# Fitting a helical minibinder to a Mop domain

A site built mostly from β-strands poses a mixed chemical problem. Greasy side chains lie among charged and polar groups, and a binder has to cover the surface while compensating for the water it displaces. Here the site belonged to a Mop domain-containing protein, and the binder was an 80-residue minibinder that faced it with its second and third helices.

Target sequence: MQTYRIARAAQLLGVSDDTVRRWIEQGLLPVTDAVPAEIPGDAVAERAVALAEEAKSAGDVLSSARNRFVGIVTRVQIDGLMAQVDIQSGPHRVVSLMSAEAARELHLGVGALATASVKATQVVVEVPKG

Starting binder: SALLEQKIRESRAVLARMKRKAEAGEDPRAVEQEFIDEFQVIFNEFVAGPGVTAAMEDTLFRELARMAQELQDHQVRLRS

In silico complex, binder last:
Amino acid sequence: MQTYRIARAAQLLGVSDDTVRRWIEQGLLPVTDAVPAEIPGDAVAERAVALAEEAKSAGDVLSSARNRFVGIVTRVQIDGLMAQVDIQSGPHRVVSLMSAEAARELHLGVGALATASVKATQVVVEVPKG
Amino acid sequence: SALLEQKIRESRAVLARMKRKAEAGEDPRAVEQEFIDEFQVIFNEFVAGPGVTAAMEDTLFRELARMAQELQDHQVRLRS
Repeated sequence: MQTYRIARAAQLLGVSDDTVRRWIEQGLLPVTDAVPAEIPGDAVAERAVALAEEAKSAGDVLSSARNRFVGIVTRVQIDGLMAQVDIQSGPHRVVSLMSAEAARELHLGVGALATASVKATQVVVEVPKG
Repeated sequence: SALLEQKIRESRAVLARMKRKAEAGEDPRAVEQEFIDEFQVIFNEFVAGPGVTAAMEDTLFRELARMAQELQDHQVRLRS
């Protein structure tokens, strides 16, 4: 079973180290017997899902839908039959290649609100090598 | 760049396959859509690659656009 030090768990959950320590003190995150303490990977995953659900219930999340990234169009490049559209969704640059016709039909311009969607079968998963 | 040249070669292989489908009488719109879908995969892999600059992205995009035009011209000739 994968485990993580507090700093790494905080990084994965998008919170401060102090927040993770507080959750451990509150009994919201278990720790292993290791010294220094580590958090089980399944517990980190469970907490990540819980945080996403809490944010959705509070109405604070703009792009929490599965494989959908709400953002702003930052670039539209058309060359003949092809278009490239860049969307900035928070810290993430999402790049889409489409027909020029499709780009025009969607009225895509710099500054427009747009959502990038990715089919589940097109999501590539990579695991760090060591 | 070697990565750019590799993606251009992959794109030309896609173009060759699409031309064969067009010559076999497959629907021009379906062939075009499949072509764009294949290019999306190649372009996204390239953009995610290490050391890829904006100039390299622009170069690949323009090459893909030229190949798309080439496919369209080929399909028009097959119907005339």

All structures and outcomes described here were predicted by a model, and none was measured in an experiment. Each variant was made from the running best, initially the starting binder, and compared with it. Mutations always refer to the binder.

## A65M

A65, on helix 3, sat against the target's D79 and M82. With methionine there, predicted affinity fell sharply. The binder could no longer be placed with confidence, perhaps because the longer side chain had too little room.

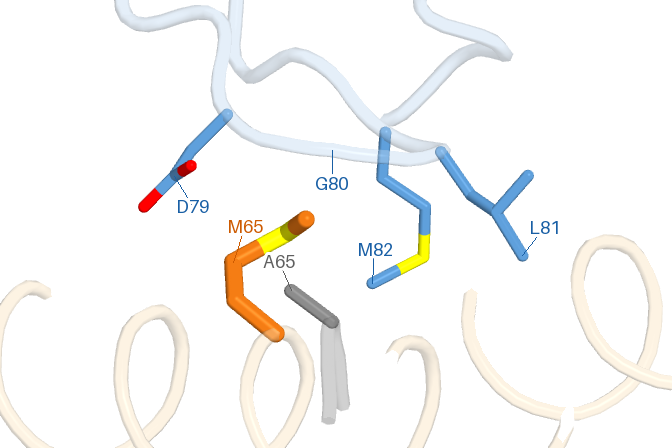
A65M is shown with the old side chain in gray, the new one in orange, and target residues D79, G80, L81 and M82 in blue. These views use one predicted model apiece and draw its polar contacts as dashes; the text goes by what most predictions agree on, which may be fewer bonds.

## I36V

On helix 2, I36 touched the target's M82 and S99. Shortening it to valine brought a predicted loss. No reliable binding geometry emerged, so poorer packing by the smaller side chain is only a plausible explanation.

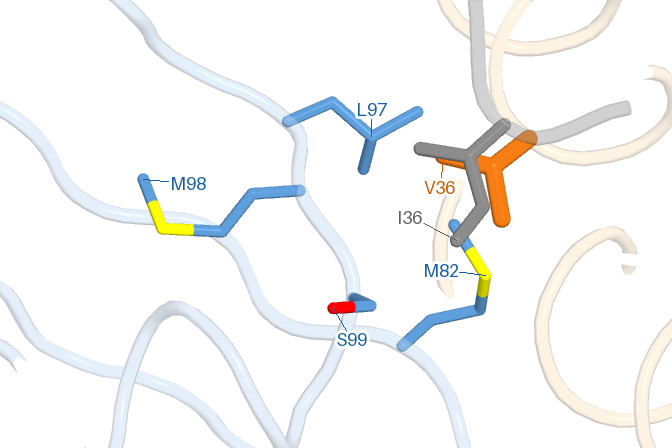
I36V is shown beside target residues M82, L97, M98 and S99.

## F39A

F39, also on helix 2, only grazed the target's L97. Predicted affinity rose with alanine, and F39A entered the running best. A39 lightly brushed target M82 and L97, while the binder's I36 gained contact with target M98. Removing a bulky ring may have let the helix settle more closely.

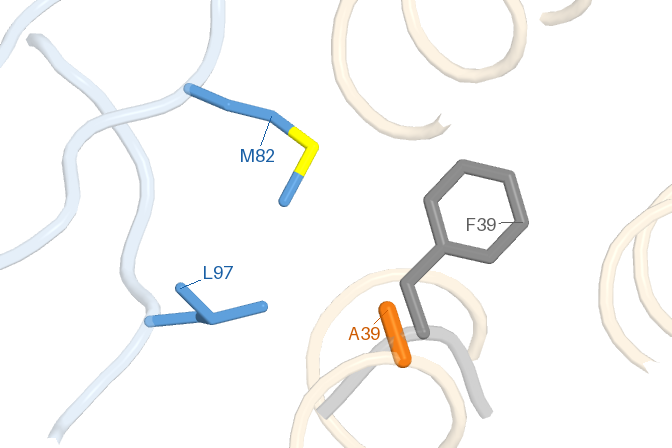
F39A appears with target residues M82 and L97.

## E57A and F61R

On helix 3, E57 formed a salt bridge with target R93, and F61 lay across target Q77, D79, M82, A83, Q84 and L97. Replacing them with alanine and arginine had a strongly negative predicted effect and left the binder's position uncertain. Losing the charge pair, putting a charge in the ring's place, or both could have been responsible.

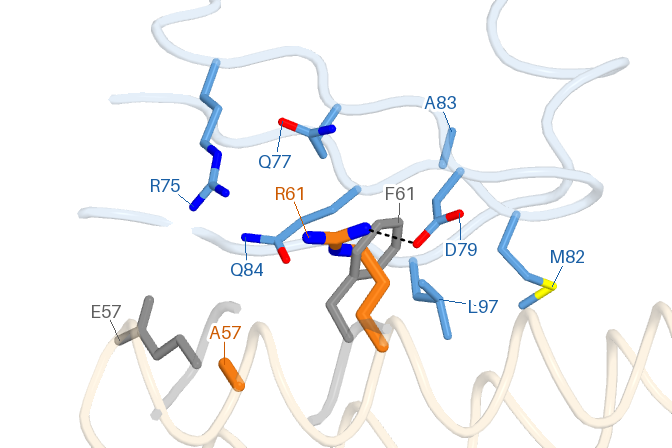
F61R and E57A are shown with target residues including R75, D79, M82 and L97.

## Q40F

From helix 2, Q40 hydrogen-bonded to the target backbone at V95 and L97 and rested against S96 and L97. Phenylalanine lowered predicted affinity. The ring kept the packing but had no way to make the hydrogen bonds, which suggests that those bonds mattered.

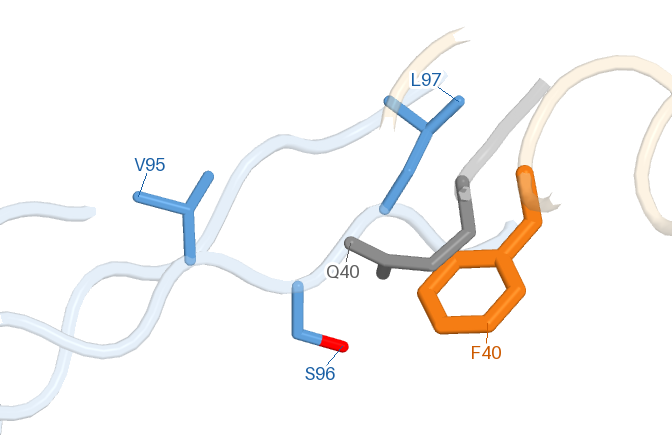
Q40F is drawn alongside target residues V95, S96 and L97.

## A68L

A68, on helix 3, reached only M82 of the target. Leucine gave a predicted gain and was carried forward. It touched both L81 and M82 of the target, and M82 gained contact with binder F35 while losing it with binder A65. The larger nonpolar side chain probably covered this greasy pair more fully.

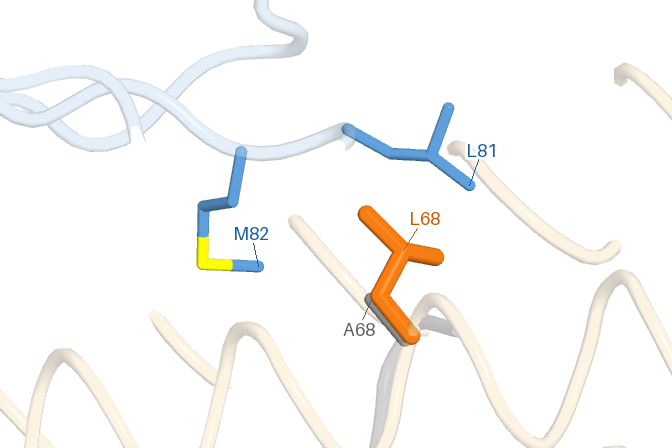
A68L is shown next to target residues L81 and M82.

## A39V

A39 made only glancing contact with target M82 and L97. Valine left predicted affinity about level, so alanine stayed. V39 skimmed the same residues, consistent with a position that tolerated small side chains without relying on them.

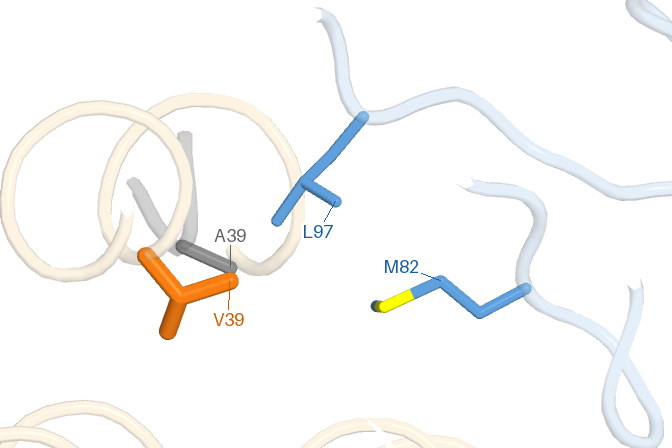
A39V appears beside target residues M82 and L97.

## L68V

L68 lay against target L81 and M82. The predicted effect of trimming it to valine was negative. V68 still touched both, but binder F35 lost its contact with M82. Valine may have been too short to complete this cluster, and it is also less suited to a helix.

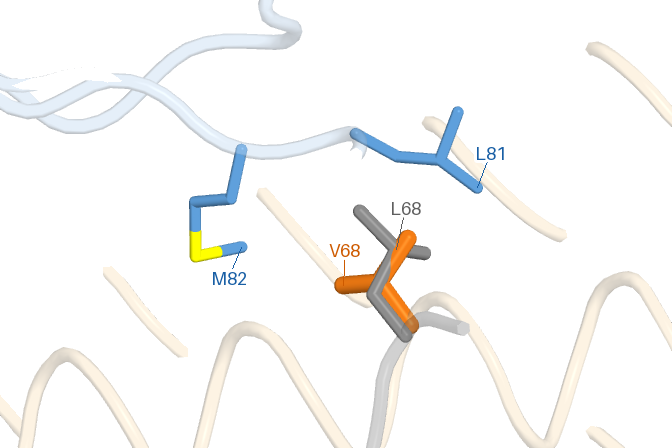
L68V is drawn with target residues L81 and M82.

## Q40L and L68P

This variant put leucine in place of Q40, which bonded to the target backbone, and proline in place of L68, which covered target L81 and M82. The predicted loss was large, and the model found no dependable arrangement. Leucine lacks a hydrogen-bonding side chain and proline tends to break helices, so either could have contributed.

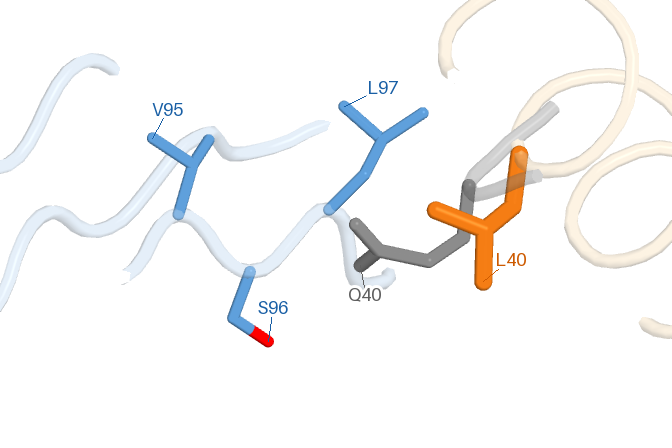
Q40L is shown near target residues V95, S96 and L97.

## E57D and A65L

E57, paired with target R93, became aspartate, while A65, beside target D79, became leucine. Predicted affinity dropped steeply, with no trustworthy placement of the binder. Crowding at position 65 would agree with A65M, although the shorter acid might also have weakened the salt bridge.

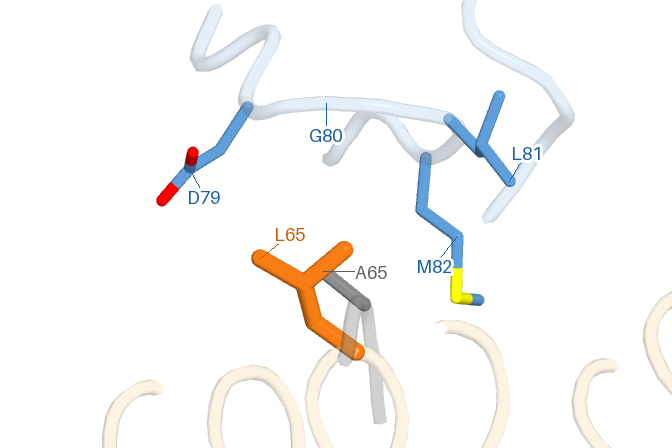
A65L appears with target residues D79, G80, L81 and M82.

## V47R and Q72H

V47, on helix 2, had no lasting target contact, and Q72, on helix 3, touched target L81. Changing them to arginine and histidine raised predicted affinity, and both joined the running best.

R47 leaned on target V95 and hydrogen-bonded to the backbone of target R93, while H72 kept the L81 contact. The added interactions may have outweighed repulsion between the two nearby arginines, but neither mutation was tested alone, so the credit cannot be divided.

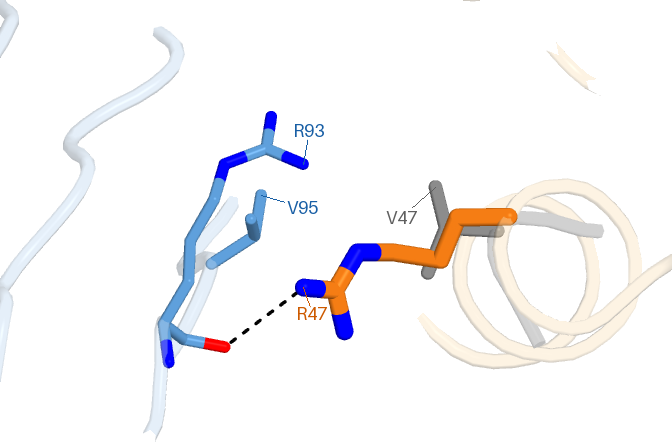
V47R is shown with target residues R93 and V95.

## I36S

In the running best, I36 rested on target L97, M98 and S99. Serine produced a predicted loss. It gave up those contacts and only just reached target M82. Together with I36V, this suggests that the position needed a sizeable nonpolar side chain.

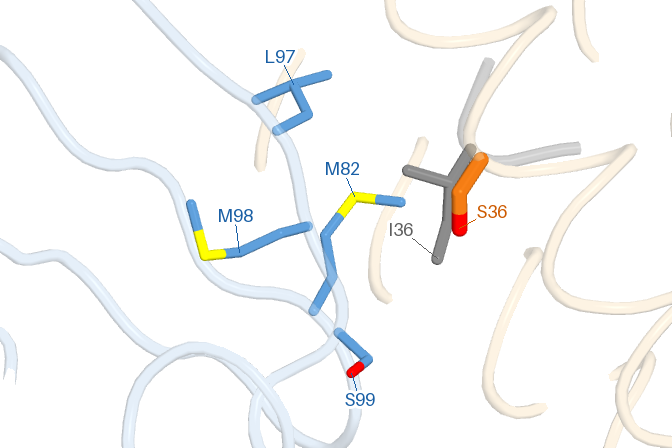
I36S is drawn beside target residues M82, L97, M98 and S99.

## L68Y

L68, still covering target L81 and M82, was changed to tyrosine. The predicted effect was roughly neutral, and leucine was retained. Y68 touched the same pair, and binder A65 regained contact with M82. An aromatic ring apparently covered this patch about as well as leucine did.

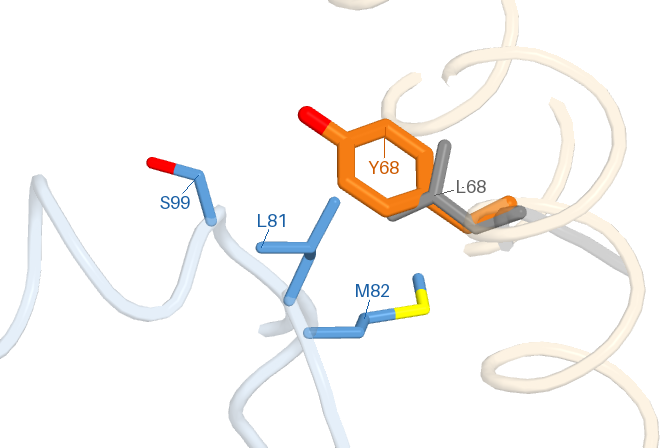
L68Y appears alongside target residues L81, M82 and S99.

## D58W and A65N

On helix 3, D58 made a salt bridge with target R75, and A65 touched target D79. Tryptophan and asparagine in their places caused a large predicted loss.

W58 traded the salt bridge for contact with target Q77, which binder F61 no longer touched. N65 pressed against target D79 and M82 and hydrogen-bonded to the backbone at D79, L81 and M82. Those new bonds may have been outweighed by the missing charge pair, by disturbed packing around F61, or by crowding at position 65.

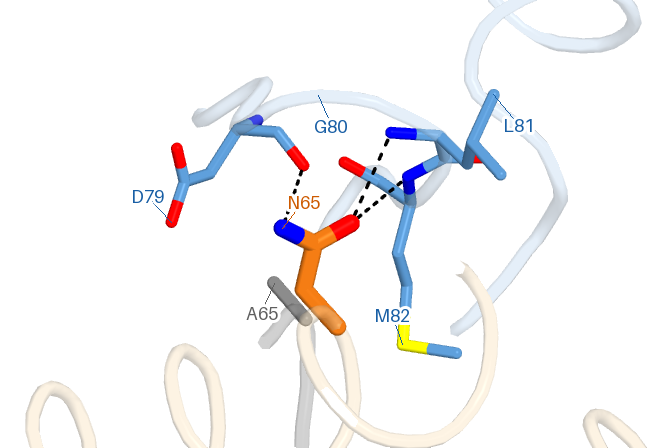
A65N is shown beside target residues D79, G80, L81 and M82.

## F61H

F61 spanned target Q77, D79, M82, A83, Q84 and L97. Predicted affinity fell when it became histidine. H61 made a hydrogen bond to Q84 but touched only Q77 and Q84, and binder F35 lost contact with M82. The smaller, more polar ring probably could not replace phenylalanine's broad packing.

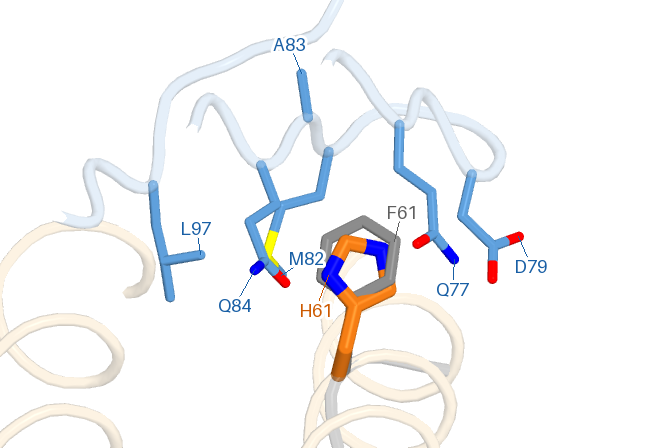
F61H is drawn among target residues Q77, D79, M82, A83, Q84 and L97.

## N44T and F61G

N44, on helix 2, brushed target V95, whereas F61 covered its broad patch. Substituting threonine and glycine sent predicted affinity far lower. Neither new residue held a steady target contact, and binder I36 lost touch with target L97. Given F61H, removal of the ring is the likelier cause, though this pair did not isolate it.

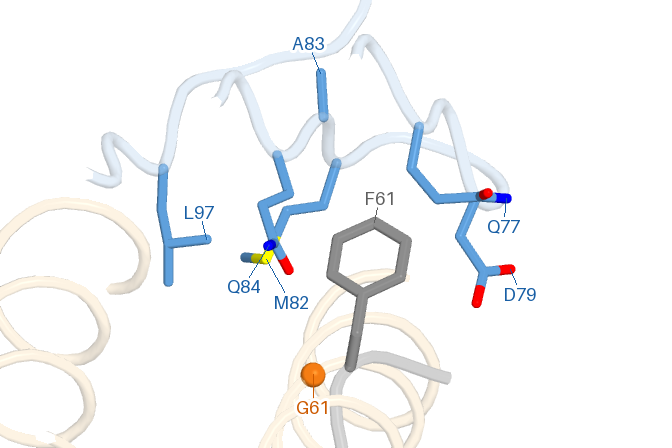
F61G appears with target residues Q77, D79, M82, A83, Q84 and L97.

## Q40N

Q40, bonded to the target backbone at V95 and L97, was shortened to asparagine. Predicted affinity hardly moved, and glutamine stayed. N40 kept the bond and packing with L97, and binder N44 picked up a bond to the V95 backbone, although binder I36 lost its L97 contact. The two asparagines seem to have shared glutamine's job.

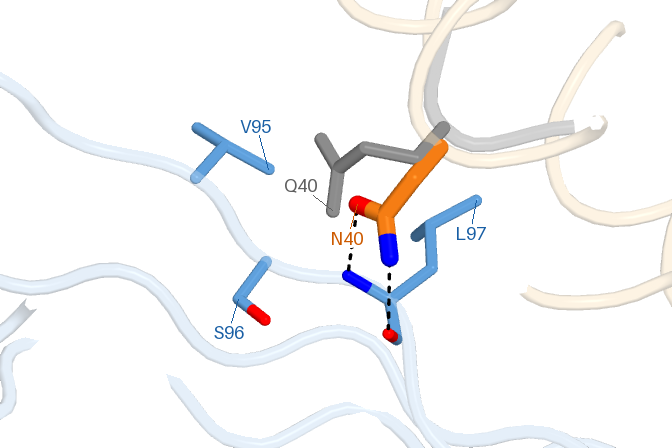
Q40N is shown alongside target residues V95, S96 and L97.

## Q40V

The same backbone-bonding Q40 was next replaced with valine. The predicted effect was negative. V40 touched target S96 and L97, and binder N44 again bonded to target V95, but the hydrogen bond to L97 was gone. As with Q40F, packing alone appeared to be a poor substitute for an amide.

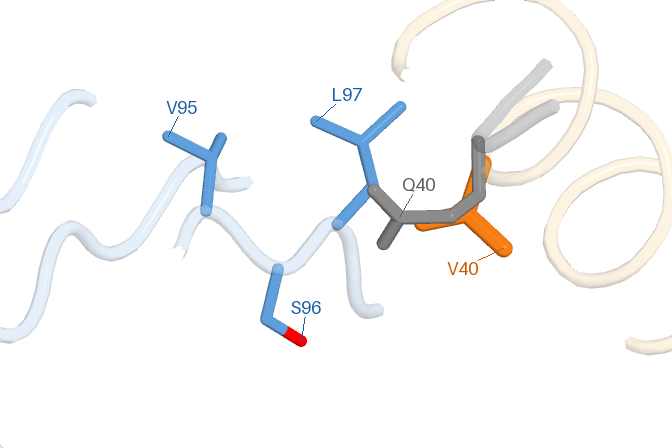
Q40V is drawn next to target residues V95, S96 and L97.

## The design with F39A, V47R, A68L and Q72H

The overall best design carried F39A, V47R, A68L and Q72H. It showed a large predicted gain over the starting binder, and its interface was modelled with confidence.

Final binder: SALLEQKIRESRAVLARMKRKAEAGEDPRAVEQEFIDEAQVIFNEFRAGPGVTAAMEDTLFRELARMLQELHDHQVRLRS

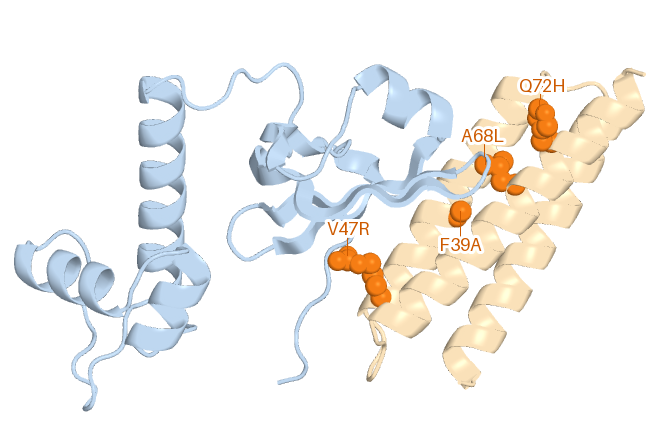
The whole final complex is shown with the target in pale blue, the binder in pale orange, and side chains that differ from the start as orange spheres.

## What this target wants from a binder

The predictions favor a nonpolar core built from phenylalanine at binder position 61, isoleucine at 36, and leucine or tyrosine at 68, covering the surface around target L81, M82 and L97. Binder F35, F43 and L64 also touched this surface but were never varied. Beside the core, the predictions favor an amide at 40, either glutamine or asparagine, that can hydrogen-bond to the target's strand backbone.

Small residues are favored elsewhere: alanine or valine at 39, and alanine at 65. Arginine at 47 and histidine at 72 are supported only as a pair. Binder R29, E57 and D58 formed modelled salt bridges with target E101, R93 and R75, respectively, and are reasonable to keep, although no variant isolated their value.

The predictions argue against bulk at 65, phenylalanine at 39, smaller side chains at 36 or 68, a polar or missing ring at 61, and nonpolar replacements at 40. Proline within helix 3 is probably best avoided too, though it appeared only alongside another mutation.